Substitutions in a minibinder against an SgcJ/EcaC family oxidoreductase

The site on this SgcJ/EcaC family oxidoreductase, from the Bacteroidota/Chlorobiota group, posed a problem of mixed chemistry. A binder had to cover aromatic and aliphatic side chains on a helix and a neighbouring strand while accommodating the charged and hydrogen-bonding groups around them.

Target sequence: MTDFTTLNIPEPQEIPNTFIKAWNLKDPKMLASIFDEDAEFINVTGLWWHNRESIFEAHDYGLKVIFKDSELSLRKSKVKYLSETIAVVNARVHLEGQTSINGKKAQARNTIFTFVVHKNDYGNWSCASAQNTDIVPGKETHIIDEEGNMDAVDYRSS

Starting 88-residue minibinder: SKFKAEVDAMNVEEAFEKAQIVGYALFMTKSRIADGEEGEEELKKKAKYLMKKFKYTLKEYLKKKAESGSSSTAEDKELLSRFNKLSS

The two are predicted to dock like this:
Amino acid sequence: MTDFTTLNIPEPQEIPNTFIKAWNLKDPKMLASIFDEDAEFINVTGLWWHNRESIFEAHDYGLKVIFKDSELSLRKSKVKYLSETIAVVNARVHLEGQTSINGKKAQARNTIFTFVVHKNDYGNWSCASAQNTDIVPGKETHIIDEEGNMDAVDYRSS
Amino acid sequence: SKFKAEVDAMNVEEAFEKAQIVGYALFMTKSRIADGEEGEEELKKKAKYLMKKFKYTLKEYLKKKAESGSSSTAEDKELLSRFNKLSS
Repeated sequence: MTDFTTLNIPEPQEIPNTFIKAWNLKDPKMLASIFDEDAEFINVTGLWWHNRESIFEAHDYGLKVIFKDSELSLRKSKVKYLSETIAVVNARVHLEGQTSINGKKAQARNTIFTFVVHKNDYGNWSCASAQNTDIVPGKETHIIDEEGNMDAVDYRSS
Repeated sequence: SKFKAEVDAMNVEEAFEKAQIVGYALFMTKSRIADGEEGEEELKKKAKYLMKKFKYTLKEYLKKKAESGSSSTAEDKELLSRFNKLSS
């Protein structure tokens, strides 16, 4: 059973900042501590984790292998308050230094995270659900081709 | 096989990194299966293939490491622990 750190997160916009900090420190316990025990996480390819322990395990492995030399940086964030204690934070994030399947450094990419966050009785914000979406420059959507492969498509090329 | 030839040609550091990457891919494929993702038969085929790759790459890494005279590391113990968990 993993011991998670109590984090002091007094404002909802600090959720993505704390996620980025934990990632860059390669500290998956700090990263997972942002989340509620029963939080949901959906990654860029639709991998879906249903609690903090699973969020921790996936990031612990990823930060030691494909993300060990990577860095995140914040490009833009926007907070939408649904109430005094519930917010949605959207953050555009730049990722560089990911390890590719051949062991070499992959090119950088940008993503957008959505974090659904709430303020607890102690005045700290935590994340109930997060979803990440890759930005695919110049493409409108995906198709499944004749071989069953998913492709991001630029309809100008047709 | 082309994969085996690729691994055989690697130095010890490359083989370690390859074992880590294949193990990670296997972990994630099994996570999709456990979550009930659609396409289970194809995911299971991928997992079987990745398991064979992981086993081979780990074996070759350990062989190359023994030939270099290096002793076991904490990273080696973690890699073996992940292999044991994923092979059960």

All structures and binding changes were computed, not measured, and reflect how a predictive model judged each interface. Each variant was made from, and compared with, the best design so far, called the parent sequence.

1. Y24→F and E78→W were made together. Binder Y24, on helix 2, lay against target Y61, G62, V65 and I66 and had a backbone hydrogen bond to Y61; binder E78, on helix 4, paired with target K64 near the like-charged D60. Set against the parent sequence, the variant was far inferior in predicted binding. No reliable complex emerged, so the missing hydroxyl and the added indole could not be judged separately.

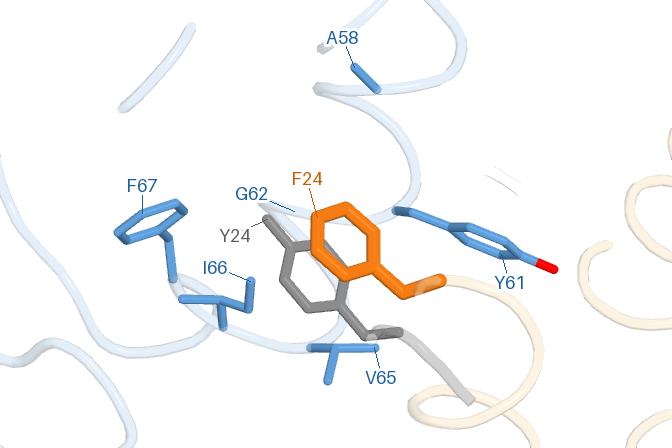
Binder Y24→F near target Y61, G62, V65 and I66, with the old side chain gray, the new one orange and target residues blue. Only one of the repeated predictions is pictured each time, with dashes for its possible hydrogen bonds; a bond that most other predictions lack is treated as absent in the text.

2. I21→F was paired with R82→V. Binder I21 grazed target V65 and the T99–G103 loop, while binder R82 formed a salt bridge with target D60 and rested on Y61. The variant was dropped, as it was predicted to bind worse. F21 made fuller contact with the target helix and loop, and V82 still touched target Y61, but the salt bridge disappeared, as did the packing of binder Y24 on target V65. These losses may have outweighed the added contact.

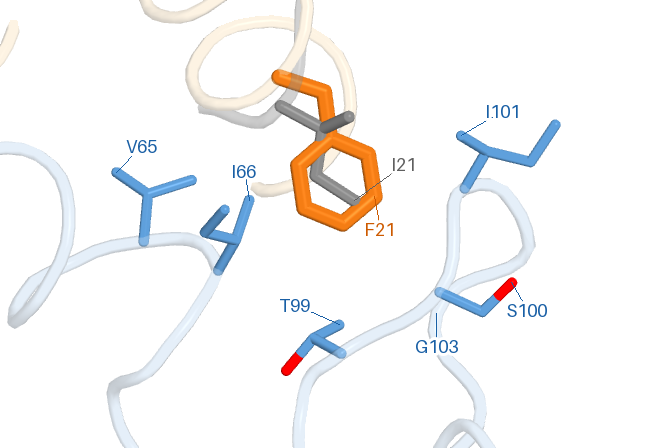
Binder I21→F near target V65, I66, T99, I101 and G103.

3. S31→K, R32→Y and E78→Q were combined. Binder S31 hydrogen-bonded to target W49, binder R32 hydrogen-bonded to target T45 and lay on L47, and binder E78 paired with target K64. Binding was expected to decrease sharply relative to the parent sequence. The binder could not be placed with confidence, possibly because its hydrogen bonds along the target strand were disrupted.

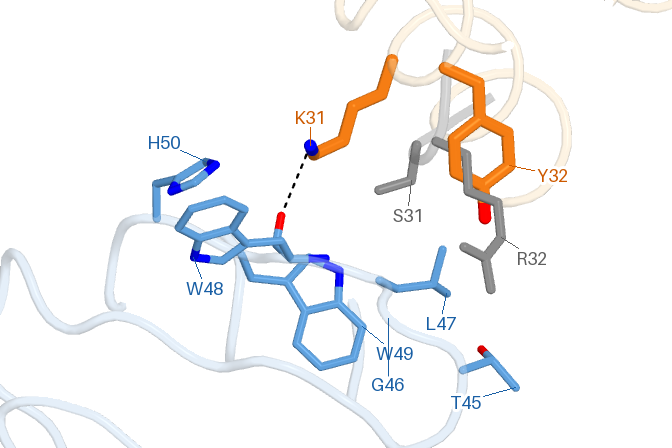
Binder R32→Y and S31→K near target T45, L47 and W49.

4. M28→Y and R82→F replaced a methionine lying on target L47 and W49 and the arginine paired with target D60. The model suggested that affinity was left far lower than before. It gave no dependable pose, though a rigid ring may have fitted poorly where flexible methionine had sat.

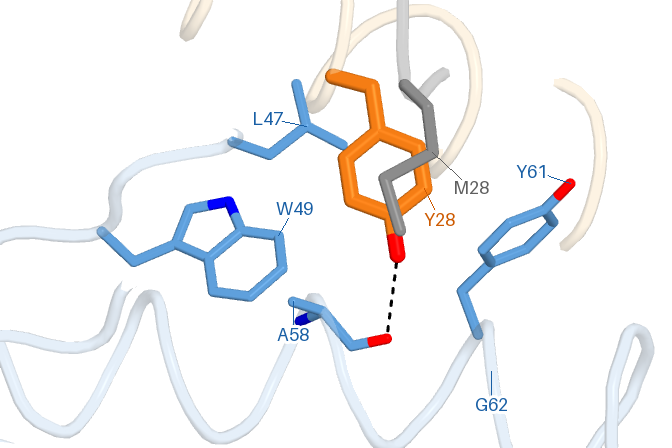
Binder M28→Y near target L47, W49 and A58.

5. Q20→E was made with E42→Q. Binder Q20 rested on target V65, whereas binder E42, on helix 3, had no consistent target contact. Predicted binding proved superior to that of the parent sequence, and both substitutions were carried forward. E20 still rested on target V65 and Q42 remained uninvolved, so the contacts did not explain the gain.

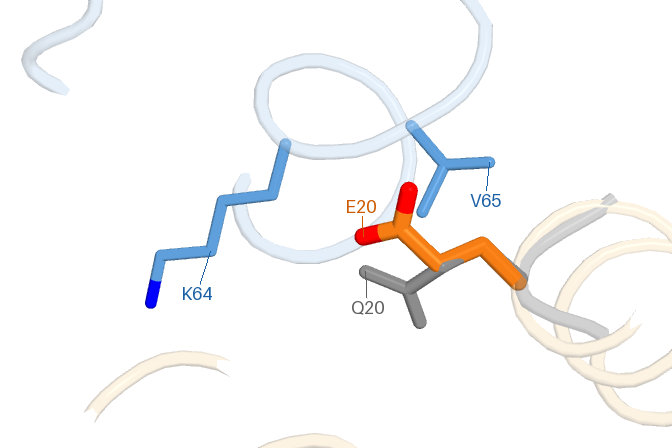
Binder Q20→E near target K64 and V65.

6. E20→Y and R82→V altered the binder residues that met target V65 and target D60 and Y61, respectively. This variant was discarded, with much worse modelled binding and no reliable pose. Since V82 had permitted a defined complex in variant 2, the bulky Y20 may have contributed, although the backgrounds differed.

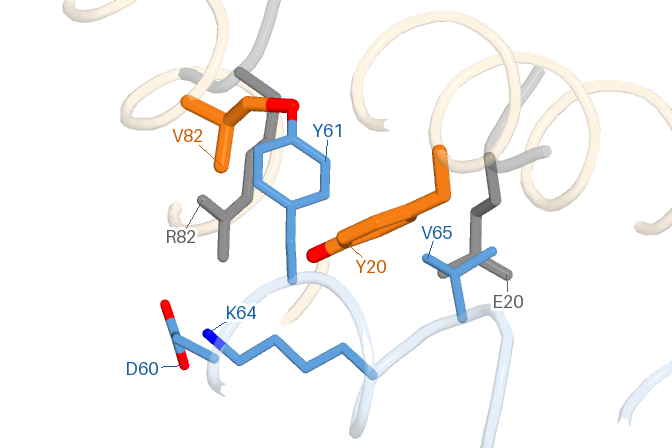
Binder E20→Y and R82→V near target D60, Y61, K64 and V65.

7. G23→Q accompanied D35→R. Binder G23 made a backbone hydrogen bond to target Y61, and binder D35 hydrogen-bonded to target H50. With both changes, binding was expected to fall steeply. The arrangement of the chains was uncertain; crowding of target Y61 and charge reversal beside target H50 were both plausible causes.

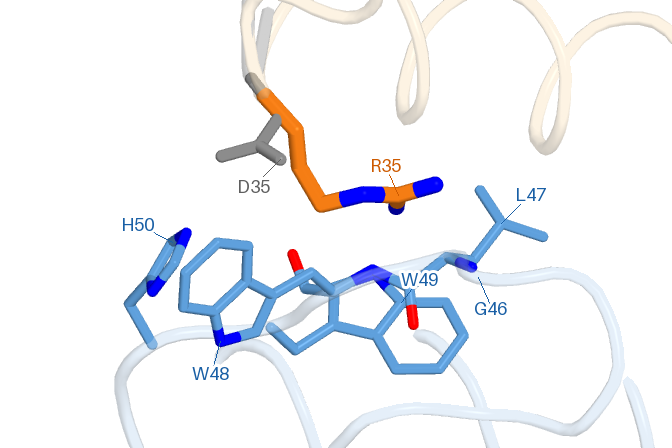
Binder D35→R, superposed on the parent's pose, near target W48, W49 and H50.

8. I21→V, Y24→F and R32→Q trimmed three binder side chains, which had respectively brushed the target loop, covered the target helix and bonded to target T45. Modelled affinity ended far below that of the parent sequence, and no trustworthy complex was obtained. Y24→F had now appeared in two poor variants, but neither isolated it.

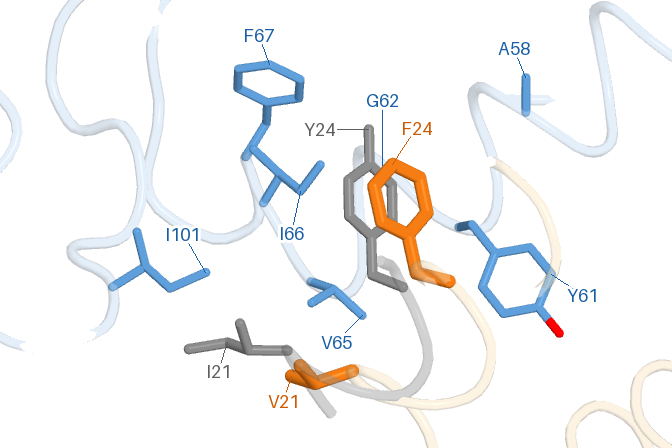
Binder Y24→F and I21→V near target Y61, V65, I66 and I101.

9. I21→Q and R32→G replaced an isoleucine at the edge of the target loop and the arginine that engaged target T45 and L47. Compared with the parent sequence, computed binding was greatly inferior. The pose was unresolved, but glycine could not have supplied arginine's side-chain contacts and may also have loosened helix 2.

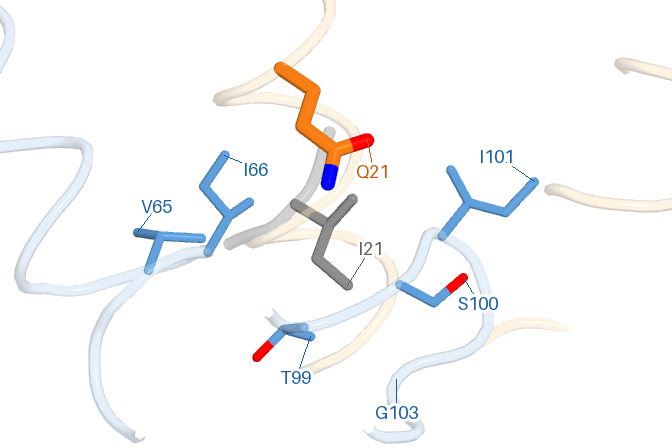
Binder I21→Q, superposed on the parent's pose, near target V65, T99 and I101.

10. I21→S, R32→L and D35→I changed the binder's light loop contact and its hydrogen-bonding partners for target T45 and H50. The variant was set aside, being predicted to bind far worse. No clear binding mode remained, perhaps because leucine and isoleucine side chains cannot form hydrogen bonds.

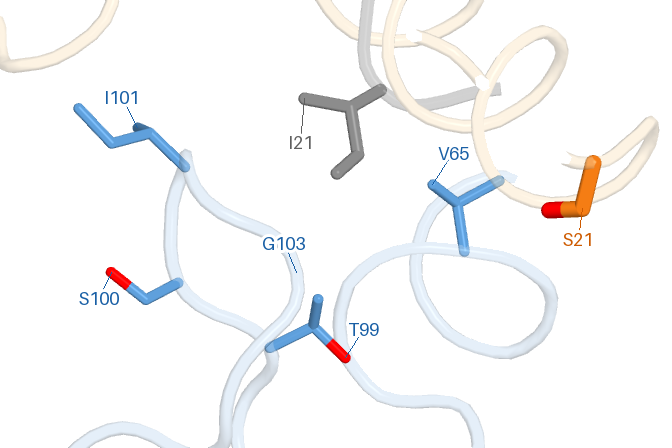
Binder I21→S, superposed on the parent's pose, near target V65, S100 and I101.

11. E17→D and K18→R both preserved charge. Binder E17 paired with target K68 and lay against G103, while binder K18 only skimmed target I101. A large decrease in binding was expected. D17 kept the salt bridge but lost target G103, R18 made no lasting contact, and binder S31 lost its hydrogen bond to target W49. The charge pair alone was apparently insufficient to keep the helix well seated.

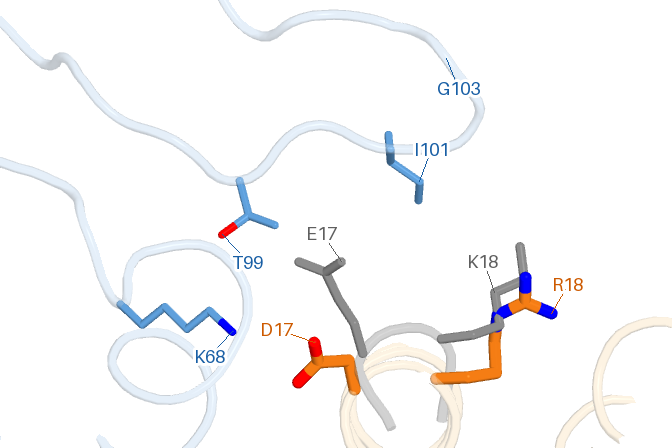
Binder E17→D and K18→R near target K68, I101 and G103.

12. E20→D and R32→K shortened the acid on target V65 and exchanged the base at target T45 and L47. The model put affinity much lower than before and could not settle on a pose. Because charge was unchanged, reach or hydrogen-bond geometry probably mattered at one or both positions.

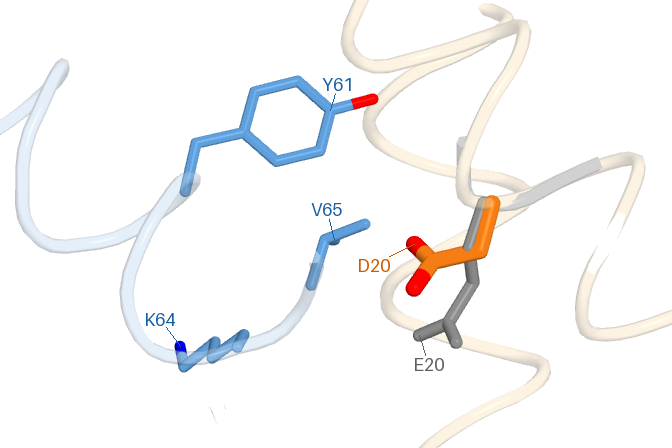
Binder E20→D, superposed on the parent's pose, near target Y61, K64 and V65.

13. E17→F and R32→M put nonpolar side chains in place of the partners of target K68 and T45. Against the parent sequence, predicted binding was far inferior. F17 spread over target T99, I101, N102 and G103, and M32 retained target L47. However, the K68 salt bridge and both T45 hydrogen bonds were gone, and binder Y24 no longer covered target V65. Nonpolar packing seemingly did not compensate.

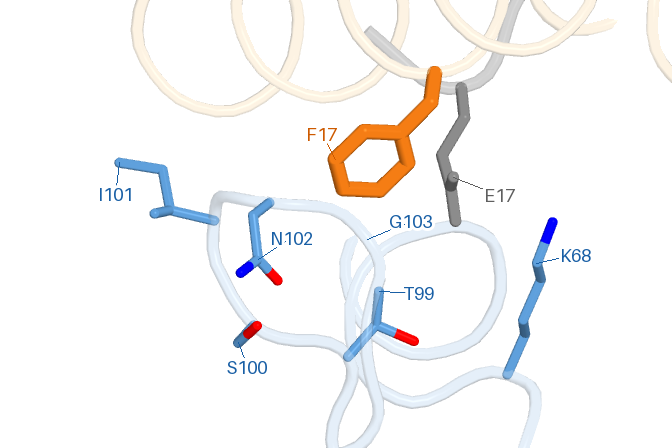
Binder E17→F near target K68 and the T99–G103 loop.

14. E17→Q and E78→L removed two binder acids, one paired with target K68 and the other paired with target K64 but close to D60. The variant was predicted to bind better and became the parent sequence. Q17 hydrogen-bonded to the backbone of target G103, binder E20 took over the salt bridge to target K68, and L78 scarcely reached target K64. The gain may have come from this exchange of partners, from relief of repulsion with target D60, or from both.

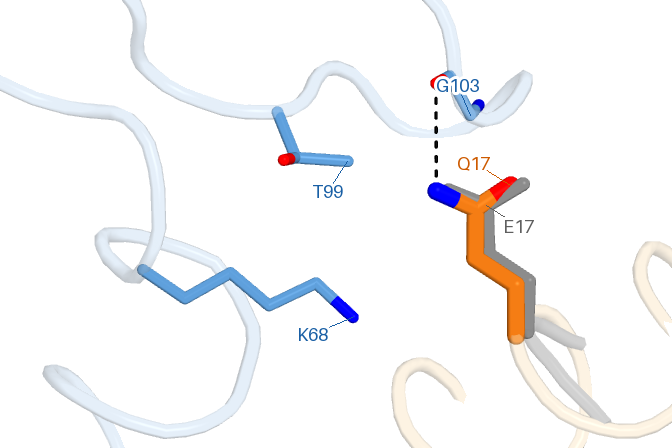
Binder E17→Q near target K68, T99 and G103.

15. V22→A, S31→N and L58→T were combined. Binder S31 hydrogen-bonded to target W49, while binder V22 (helix 2) and L58 (helix 3) had no persistent target contact. The model suggested higher affinity than before, and all three were kept. N31 preserved the hydrogen bond, and binder A22 and T58 stayed out of the interface, leaving the improvement unexplained by contacts.

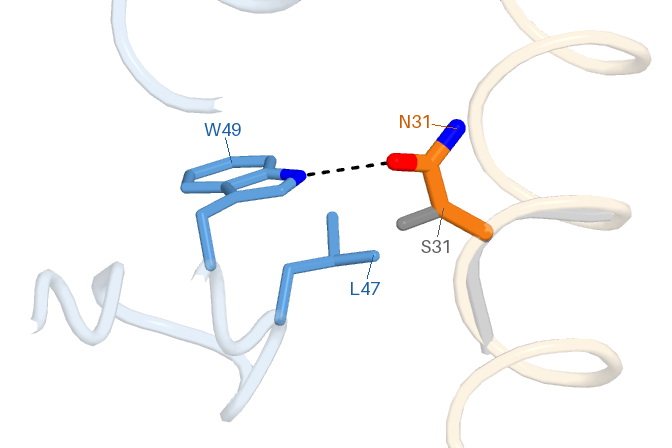
Binder S31→N near target L47 and W49.

Variant 15 was the best design overall, with a confidently modelled interface and far better predicted binding than the start. It carried E17→Q, Q20→E, V22→A, S31→N, E42→Q, L58→T and E78→L.

Final sequence: SKFKAEVDAMNVEEAFQKAEIAGYALFMTKNRIADGEEGEEQLKKKAKYLMKKFKYTTKEYLKKKAESGSSSTAEDKLLLSRFNKLSS

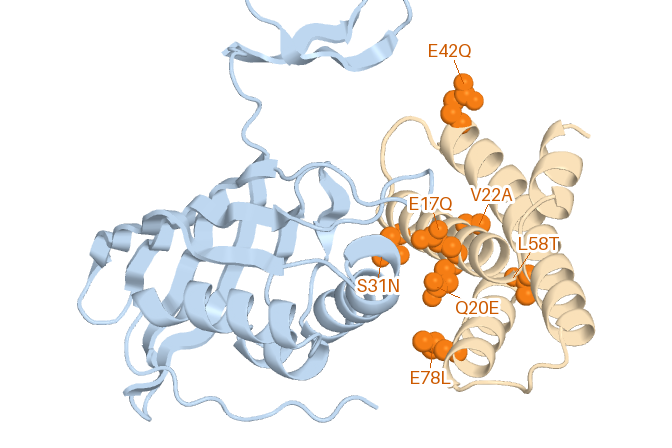
The final complex, with the target pale blue, the binder pale orange and side chains that differ from the start as orange spheres.

The predictions favored a binder whose helix 2 carried a hydrophobic centre between polar ends. In the centre, binder G23 and Y24 met target Y61, with Y24 also covering target G62, V65 and I66. Binder F27, which was never varied, lay on target E57, A58 and Y61, and flexible M28 on target L47, W49 and A58. At one end, binder N31, R32 and D35 hydrogen-bonded to target W49, T45 and H50, respectively. At the other, the favored pairing was a glutamine at binder position 17 for the target G103 backbone and a glutamate at 20 for target V65 and K68. On helix 4, a neutral leucine was accepted at 78, and R82 still rested on target Y61, although its salt bridge to D60 was absent from the final model.

The predictions disfavored every variant that replaced binder R32, even with lysine, and every variant that altered I21, Y24, D35 or R82. Variants with larger residues at 23 or 28, or shorter acids at 17 or 20, also fared poorly. Because substitutions always came in groups, these preferences remained inferences, but neither conserved charge nor added hydrophobic bulk was enough to ensure that predicted binding held.